The target was a UspA domain protein from Halobacteria.

Target sequence: MVEYETILIPTDGSHSAERGIEHGLGIARDNEAAVHFVRIIDEARHGTTPALSNYELALEELEAEANSDLRELAERAETHDVDAETYFHRGFPHEEIVEYAESIDADVIVMGKHGSGGSETPHVGSVADRVLRTAECPVFTV

Starting nanobody, numbered sequentially along the chain: QVQLQESGGGLVQAGGSLRLSCAASGNKFKHLNIGWYRQAPGKEREFVAAIYVIDKTKYADSVKGRFTISRDNAKNTVYLQMNSLKPEDTAVYYCASNNGVYWGQGTQVTVSS

In silico complex, binder last:
Amino acid sequence: MVEYETILIPTDGSHSAERGIEHGLGIARDNEAAVHFVRIIDEARHGTTPALSNYELALEELEAEANSDLRELAERAETHDVDAETYFHRGFPHEEIVEYAESIDADVIVMGKHGSGGSETPHVGSVADRVLRTAECPVFTV
Amino acid sequence: QVQLQESGGGLVQAGGSLRLSCAASGNKFKHLNIGWYRQAPGKEREFVAAIYVIDKTKYADSVKGRFTISRDNAKNTVYLQMNSLKPEDTAVYYCASNNGVYWGQGTQVTVSS
């Protein structure tokens, strides 16, 4: 029997990610589990700009946004008596998500099936698909 | 609940070094992302450094190259090694969970010129 003690909730700040947050917090509250909110700044998605200074400034702005969004999520979790941690990093989203899940011994990853790319199709987004294929723990896509 | 306790502060001359310790109680230490913050008299609290459970680290620009954060899971402790100290590093140093929810009581660091 699997006991949920640690839940990883990757988020990119999108509407699709909100479904993952809602479901993940619900599972955490029902199981008295801890939550880790993770935001990965996708360096490849933002490109390798010709000017290094423009590239770094763009990433720094995304990091500031990620930190602010994650702080709000942690506060939201606390209002529901859910212990939460936050993390953001630059990297490839699926690799960083899976690596982080392993490092915290996550019991489940709960994520939205679409990313910030705004897909309106019923298909799973590329990050979620790659996480599903490579994660060693259960993945819950919503 | 997590309790955090700082130690290792003190008086040191400019150019000197100190190592701060942040001991965490509770069975969730290995799941905590821990940061160091500091507050000088009359100033707002500012971020110094953080270490994540996956041993990735982040530093404020003002301390990069001089400070090193590390984690010892066997001792449930996070360390801040502070080298090449300057008078402007004088502050109360706090360890905290990275989300700002759990805070230690603080330890004073004073760097004399």

All structures and binding effects described here were predicted by computation, and none was measured.

## Mutant 1: Y52->T

The change shortened Y52 in the binder's CDR2, which had no assignable contacts because the starting design could not be placed reliably. Predicted affinity decreased. The mutant's placement was also uncertain, leaving no structural explanation.

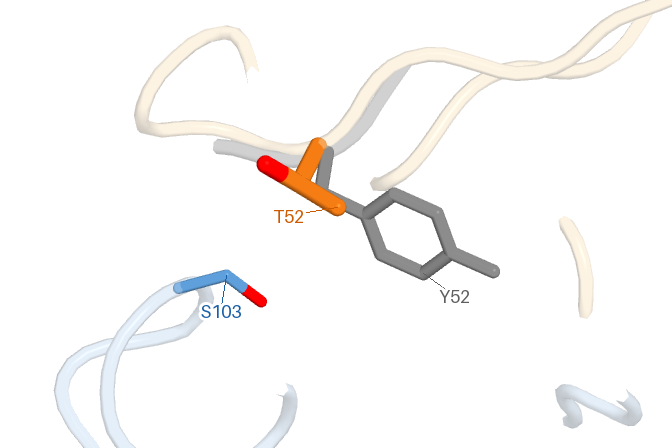
Y52->T near target S103, with the old binder laid onto the new pose, the old side chain gray, the new one orange and target residues blue. Dashes in these pictures mark polar contacts in a single prediction; some don't hold up in repeat predictions, and the text doesn't count them.

## Mutant 2: I54->Y/N98->D

The starting design next received an aromatic ring in CDR2 and an acid in CDR3, replacing residues with no known partners. The pair was computed to be unfavorable. No dependable binding mode emerged, and the two effects could not be separated.

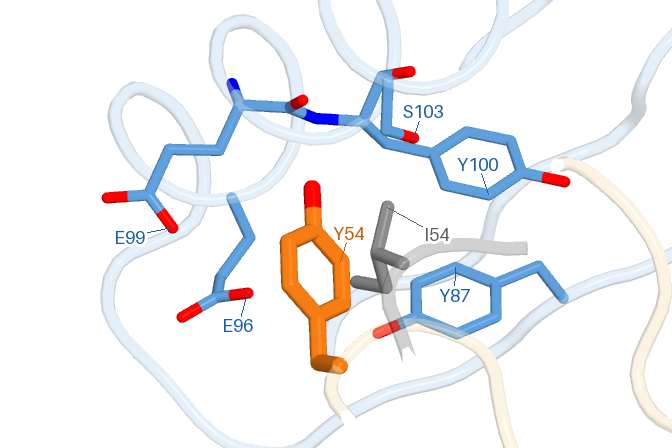
I54->Y with target Y87, E96, E99, Y100 and S103.

## Mutant 3: V53->F

Binder V53 in CDR2, likewise without established contacts, was enlarged to phenylalanine. This mutant was a poorer predicted binder than the starting design, and its position on the target remained unresolved.

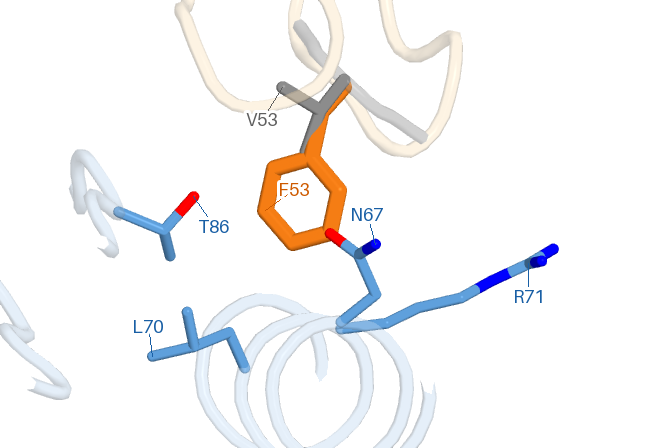
V53->F near target N67, L70, R71 and T86, with the old binder laid onto the new pose.

## Mutant 4: K56->R

Binder K56 in CDR2, whose partners were also unknown, was exchanged for another positive residue. Predicted affinity increased, and this became the best design so far. The complex was now well defined: R56 hydrogen-bonded to target Y87 and H89, lay against H89, and formed salt bridges with helical E96 and E99. Arginine's broad guanidinium group probably spanned strand and helix better than lysine's single amine.

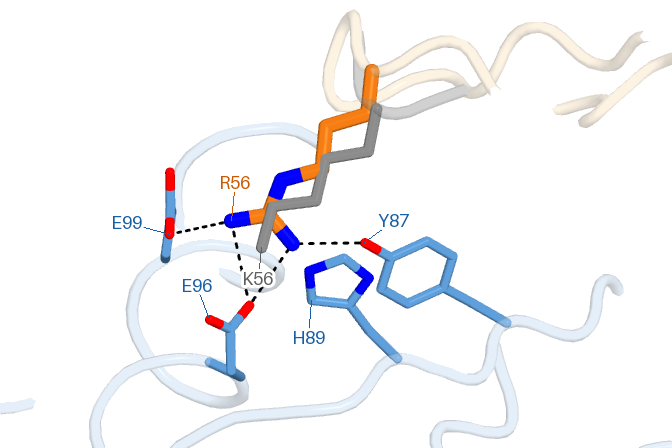
K56->R with target Y87, H89, E96 and E99.

## Mutant 5: N99->S

Binder N99 in CDR3 had hydrogen-bonded to the backbone of target A84 and, through its own backbone, to E85. With serine, predicted affinity was much higher, and the change was kept alongside R56.

S99 made backbone hydrogen bonds to target E85 and T86 and packed against E85. Binder V101 gained packing on target A74 and binder Y102 a hydrogen bond to E78, although binder L32 and V53 lost packing on target E85 and Y100, respectively. The smaller side chain may have let CDR3 settle closer to the strand and neighboring helix.

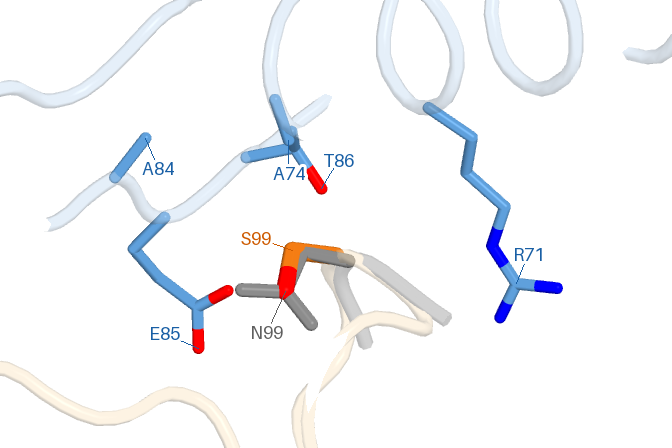
N99->S with target R71, A74, A84, E85 and T86.

## Mutant 6: N33->T

Binder N33 in CDR1 had packed against target E85 and hydrogen-bonded to E85, the T86 backbone and Y100. Threonine came out far behind in the prediction. The complex no longer had a reliable arrangement, suggesting that asparagine's amide provided an anchor that a shorter, branched side chain could not.

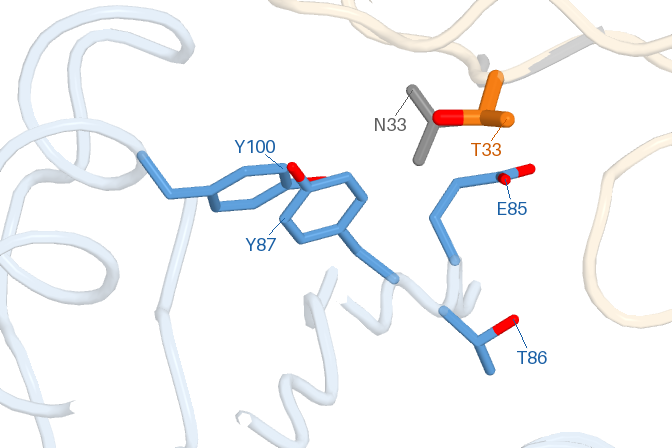
N33->T with target E85, T86, Y87 and Y100.

## Mutant 7: H31->M/I54->V

In CDR1, H31 had rested on target T6 and made a backbone hydrogen bond to H36. In CDR2, I54 had packed against target Y87, E99, Y100 and S103. The double mutant was a better predicted binder and became the best design so far, retaining R56 and S99.

M31 only grazed target H36 and S103, while V54 kept the packing on both tyrosines. Binder F29 gained contact with target A34, H36 and D83, and binder K28 lost its salt bridge to D83. Better seating of F29 may have outweighed the losses, but neither change could be credited alone.

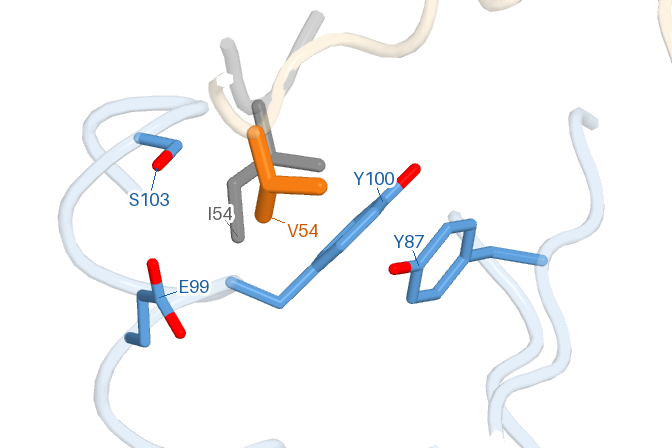
I54->V with target Y87, E99, Y100 and S103.

## Mutant 8: L32->F/Y102->G

L32 in CDR1 had scarcely reached target E85, whereas Y102 in CDR3 had packed against E78 and hydrogen-bonded to it and to the A84 backbone. Together the changes lowered predicted affinity.

F32 packed against target E85, but G102 made no lasting contact. Binder S99 gained a bond to the A84 backbone, while binder F29 lost packing on A84, and N98 and S99 lost bonds to target T86. Removing the tyrosine plausibly loosened CDR3, though F32 may also have contributed.

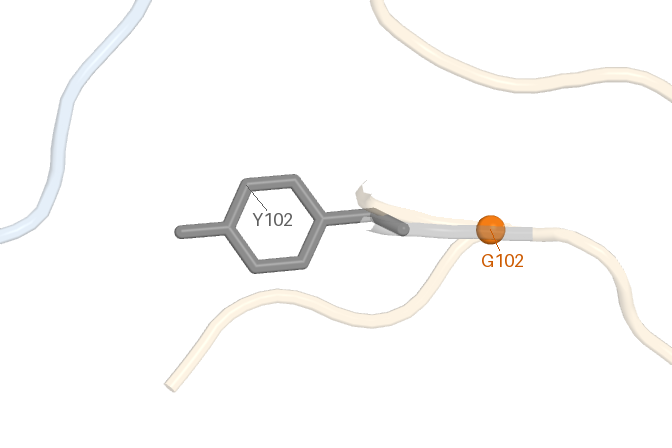
Y102->G, with the old binder laid onto the new pose and no target residue close enough to draw.

## Mutant 9: F29->G/N98->G

F29 in CDR1 had covered target A34, H36, D83, A84 and E85. N98 in CDR3 had hydrogen-bonded through its backbone to target R71, E85 and T86, and through its side chain to T86. The pair was computed to be strongly unfavorable.

G29 had no persistent contact, and G98 retained only backbone bonds to target E85 and T86. Binder N33, S99 and Y102 also lost contacts, while binder K30 gained a salt bridge to target E5. Lost aromatic packing and greater loop flexibility could both have mattered.

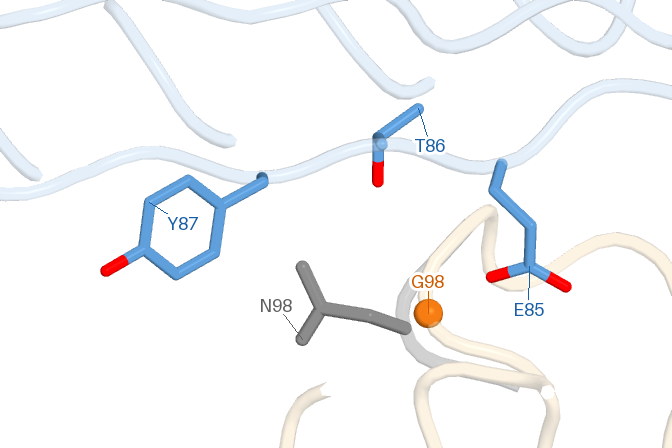
N98->G with target E85, T86 and Y87.

## Mutant 10: N98->I/S99->T

These CDR3 neighbors had both hydrogen-bonded to target E85 and T86 in the best design so far. With branched replacements, predicted affinity fell sharply. I98 merely brushed target N67, while T99 made a backbone bond to R71 and packed against R71, A74 and T86. Binder V101 lost its packing on target E78. The loop appeared to have slipped from the strand toward the helix.

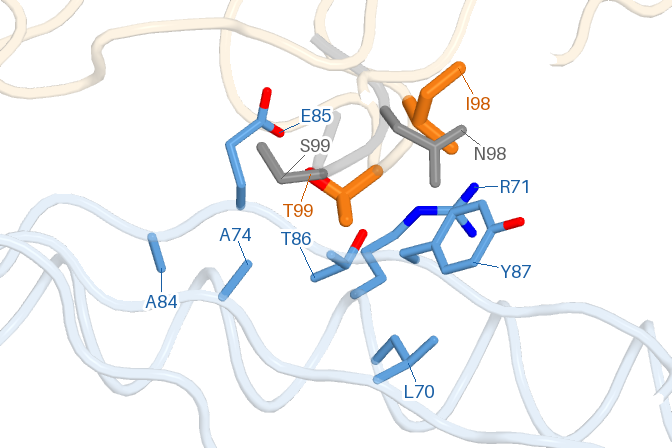
N98->I/S99->T with target R71, A74, A84, E85 and T86.

## Mutant 11: S99->W

Tryptophan replaced binder S99, which had packed against target E85 and made backbone bonds to E85 and T86. The mutant was a much poorer predicted binder. W99 only packed on T86; binder N98 lost its backbone bond to that residue, and binder V101 left target A74 and E78. The large ring probably pushed CDR3 away.

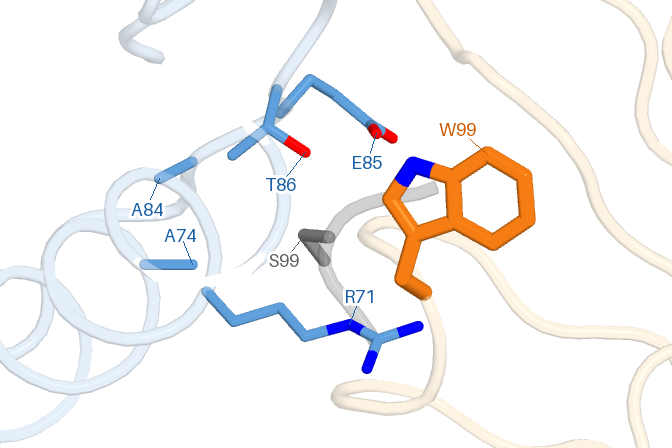
S99->W with target R71, A74, A84, E85 and T86.

## Mutant 12: S99->T

Here the same serine, bonded to target E85 and T86, gained just a methyl group. Predicted affinity was far lower. T99 packed against target A74, E85 and T86, but both it and binder N98 lost their backbone bonds to the strand, and binder R56 lost its salt bridge to target E99. Together with the asparagine and tryptophan results, this suggested little room for anything larger than serine.

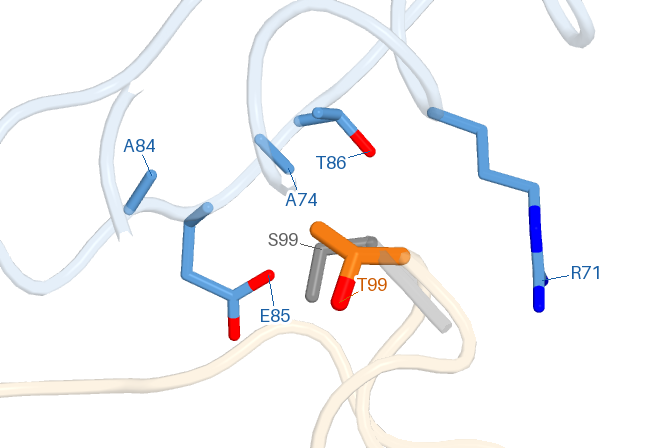
S99->T with target R71, A74, A84, E85 and T86.

## Mutant 13: N33->G/G100->R

Binder N33 had linked target E85, T86 and Y100, while G100 in CDR3 had only skimmed target R71. The combination came out well behind the best design so far in the prediction, by a large margin.

G33 kept only the backbone bond to target E85. R100 hydrogen-bonded to target N67 but lay against the like-charged R71. Binder Q1 gained a bond to target E78, whereas binder N98 lost bonds to T86 and R56 its salt bridge to target E99. Both the missing amide and charge repulsion were plausible causes.

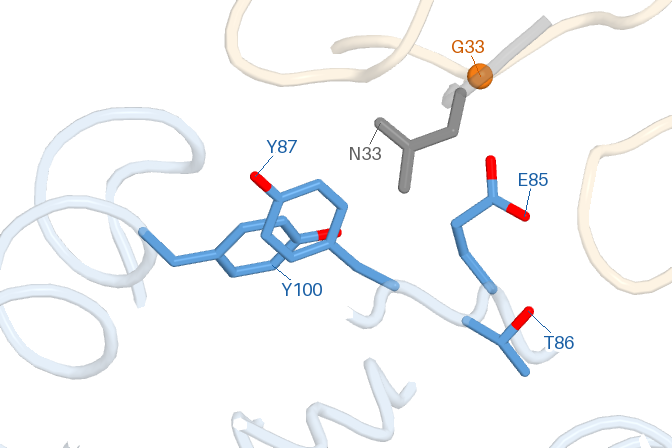
N33->G with target E85, T86, Y87 and Y100.

## Mutant 14: N98->I

Binder N98, hydrogen-bonded to target R71, E85 and T86, was now replaced on its own. The change was computed to be unfavorable, though less severely than when paired with T99. I98 made only glancing contact with E85 and T86, and binder S99 shifted its packing from E85 to T86. Isoleucine cannot reproduce the amide's hydrogen bonds, which probably helped align the loop.

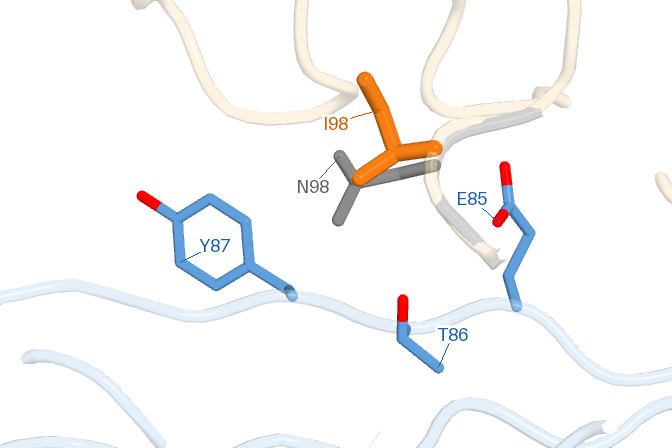
N98->I with target E85, T86 and Y87.

## Mutant 15: Y52->Q

Binder Y52 had packed against target Y87 in the best design so far. With glutamine, predicted affinity decreased. Q52 still touched Y87, so the contacts gave no clear explanation, although an aromatic ring may pack better there than a flexible polar chain.

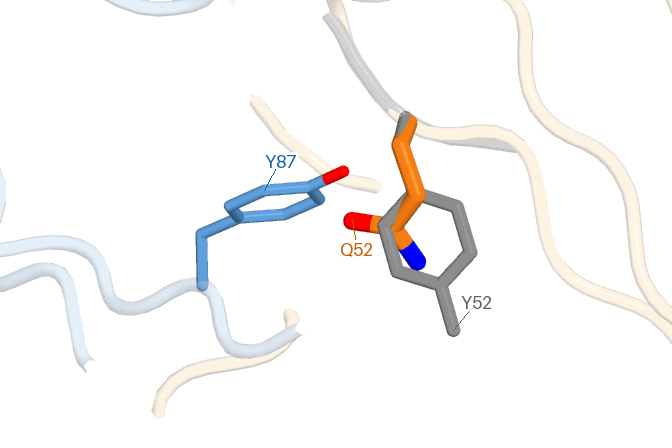
Y52->Q with target Y87.

## Mutant 16: K28->N

K28 in CDR1 had only lightly touched target E32, A34, D81 and D83. Asparagine gave a much lower predicted affinity and made no stable contact. Such faint contacts hardly accounted for the drop, but lysine's longer-range attraction to this acidic patch may have mattered.

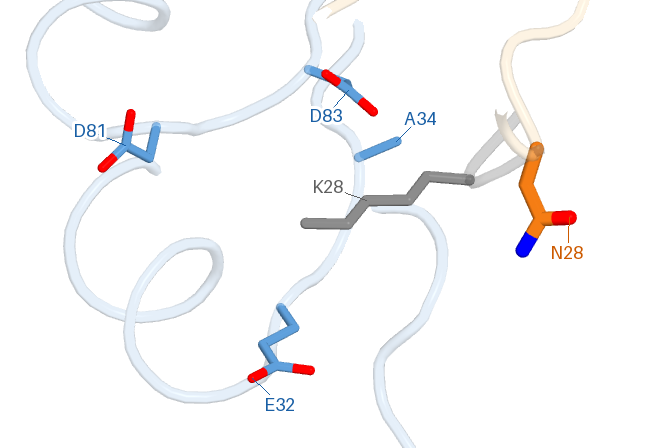
K28->N with target E32, A34, D81 and D83.

## What the predictions favored

The best design overall was mutant 7, carrying H31->M/I54->V/K56->R/N99->S. It had a confidently modelled interface and far higher predicted affinity than the starting design.

Final sequence: QVQLQESGGGLVQAGGSLRLSCAASGNKFKMLNIGWYRQAPGKEREFVAAIYVVDRTKYADSVKGRFTISRDNAKNTVYLQMNSLKPEDTAVYYCASNSGVYWGQGTQVTVSS

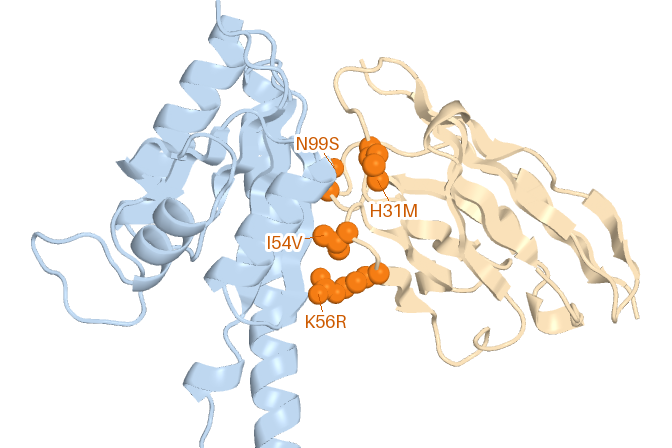
The final complex, with the target pale blue, the binder pale orange and side chains that differ from the start as orange spheres.

The predictions favored a binder that hydrogen-bonded along the target strand at E85 and T86, using asparagine at binder positions 33 and 98 and a small serine at 99. Around this core, binder F29 covered the patch at target A34 and H36, binder Y52, V53 and V54 packed against the Y87 and Y100 surface, and binder V101 and Y102 met the helix at A74 and E78. Positive residues suited the acidic margins: R56 by target E96 and E99, K30 by D105, and K28 near D81 and D83.

The predictions disfavored extra bulk at binder position 99, branched replacements at 33 or 98, glutamine or threonine at 52, and asparagine at 28. Removing the rings at 29 or 102, or placing arginine beside target R71, also appeared unfavorable, although each was tested only alongside another change.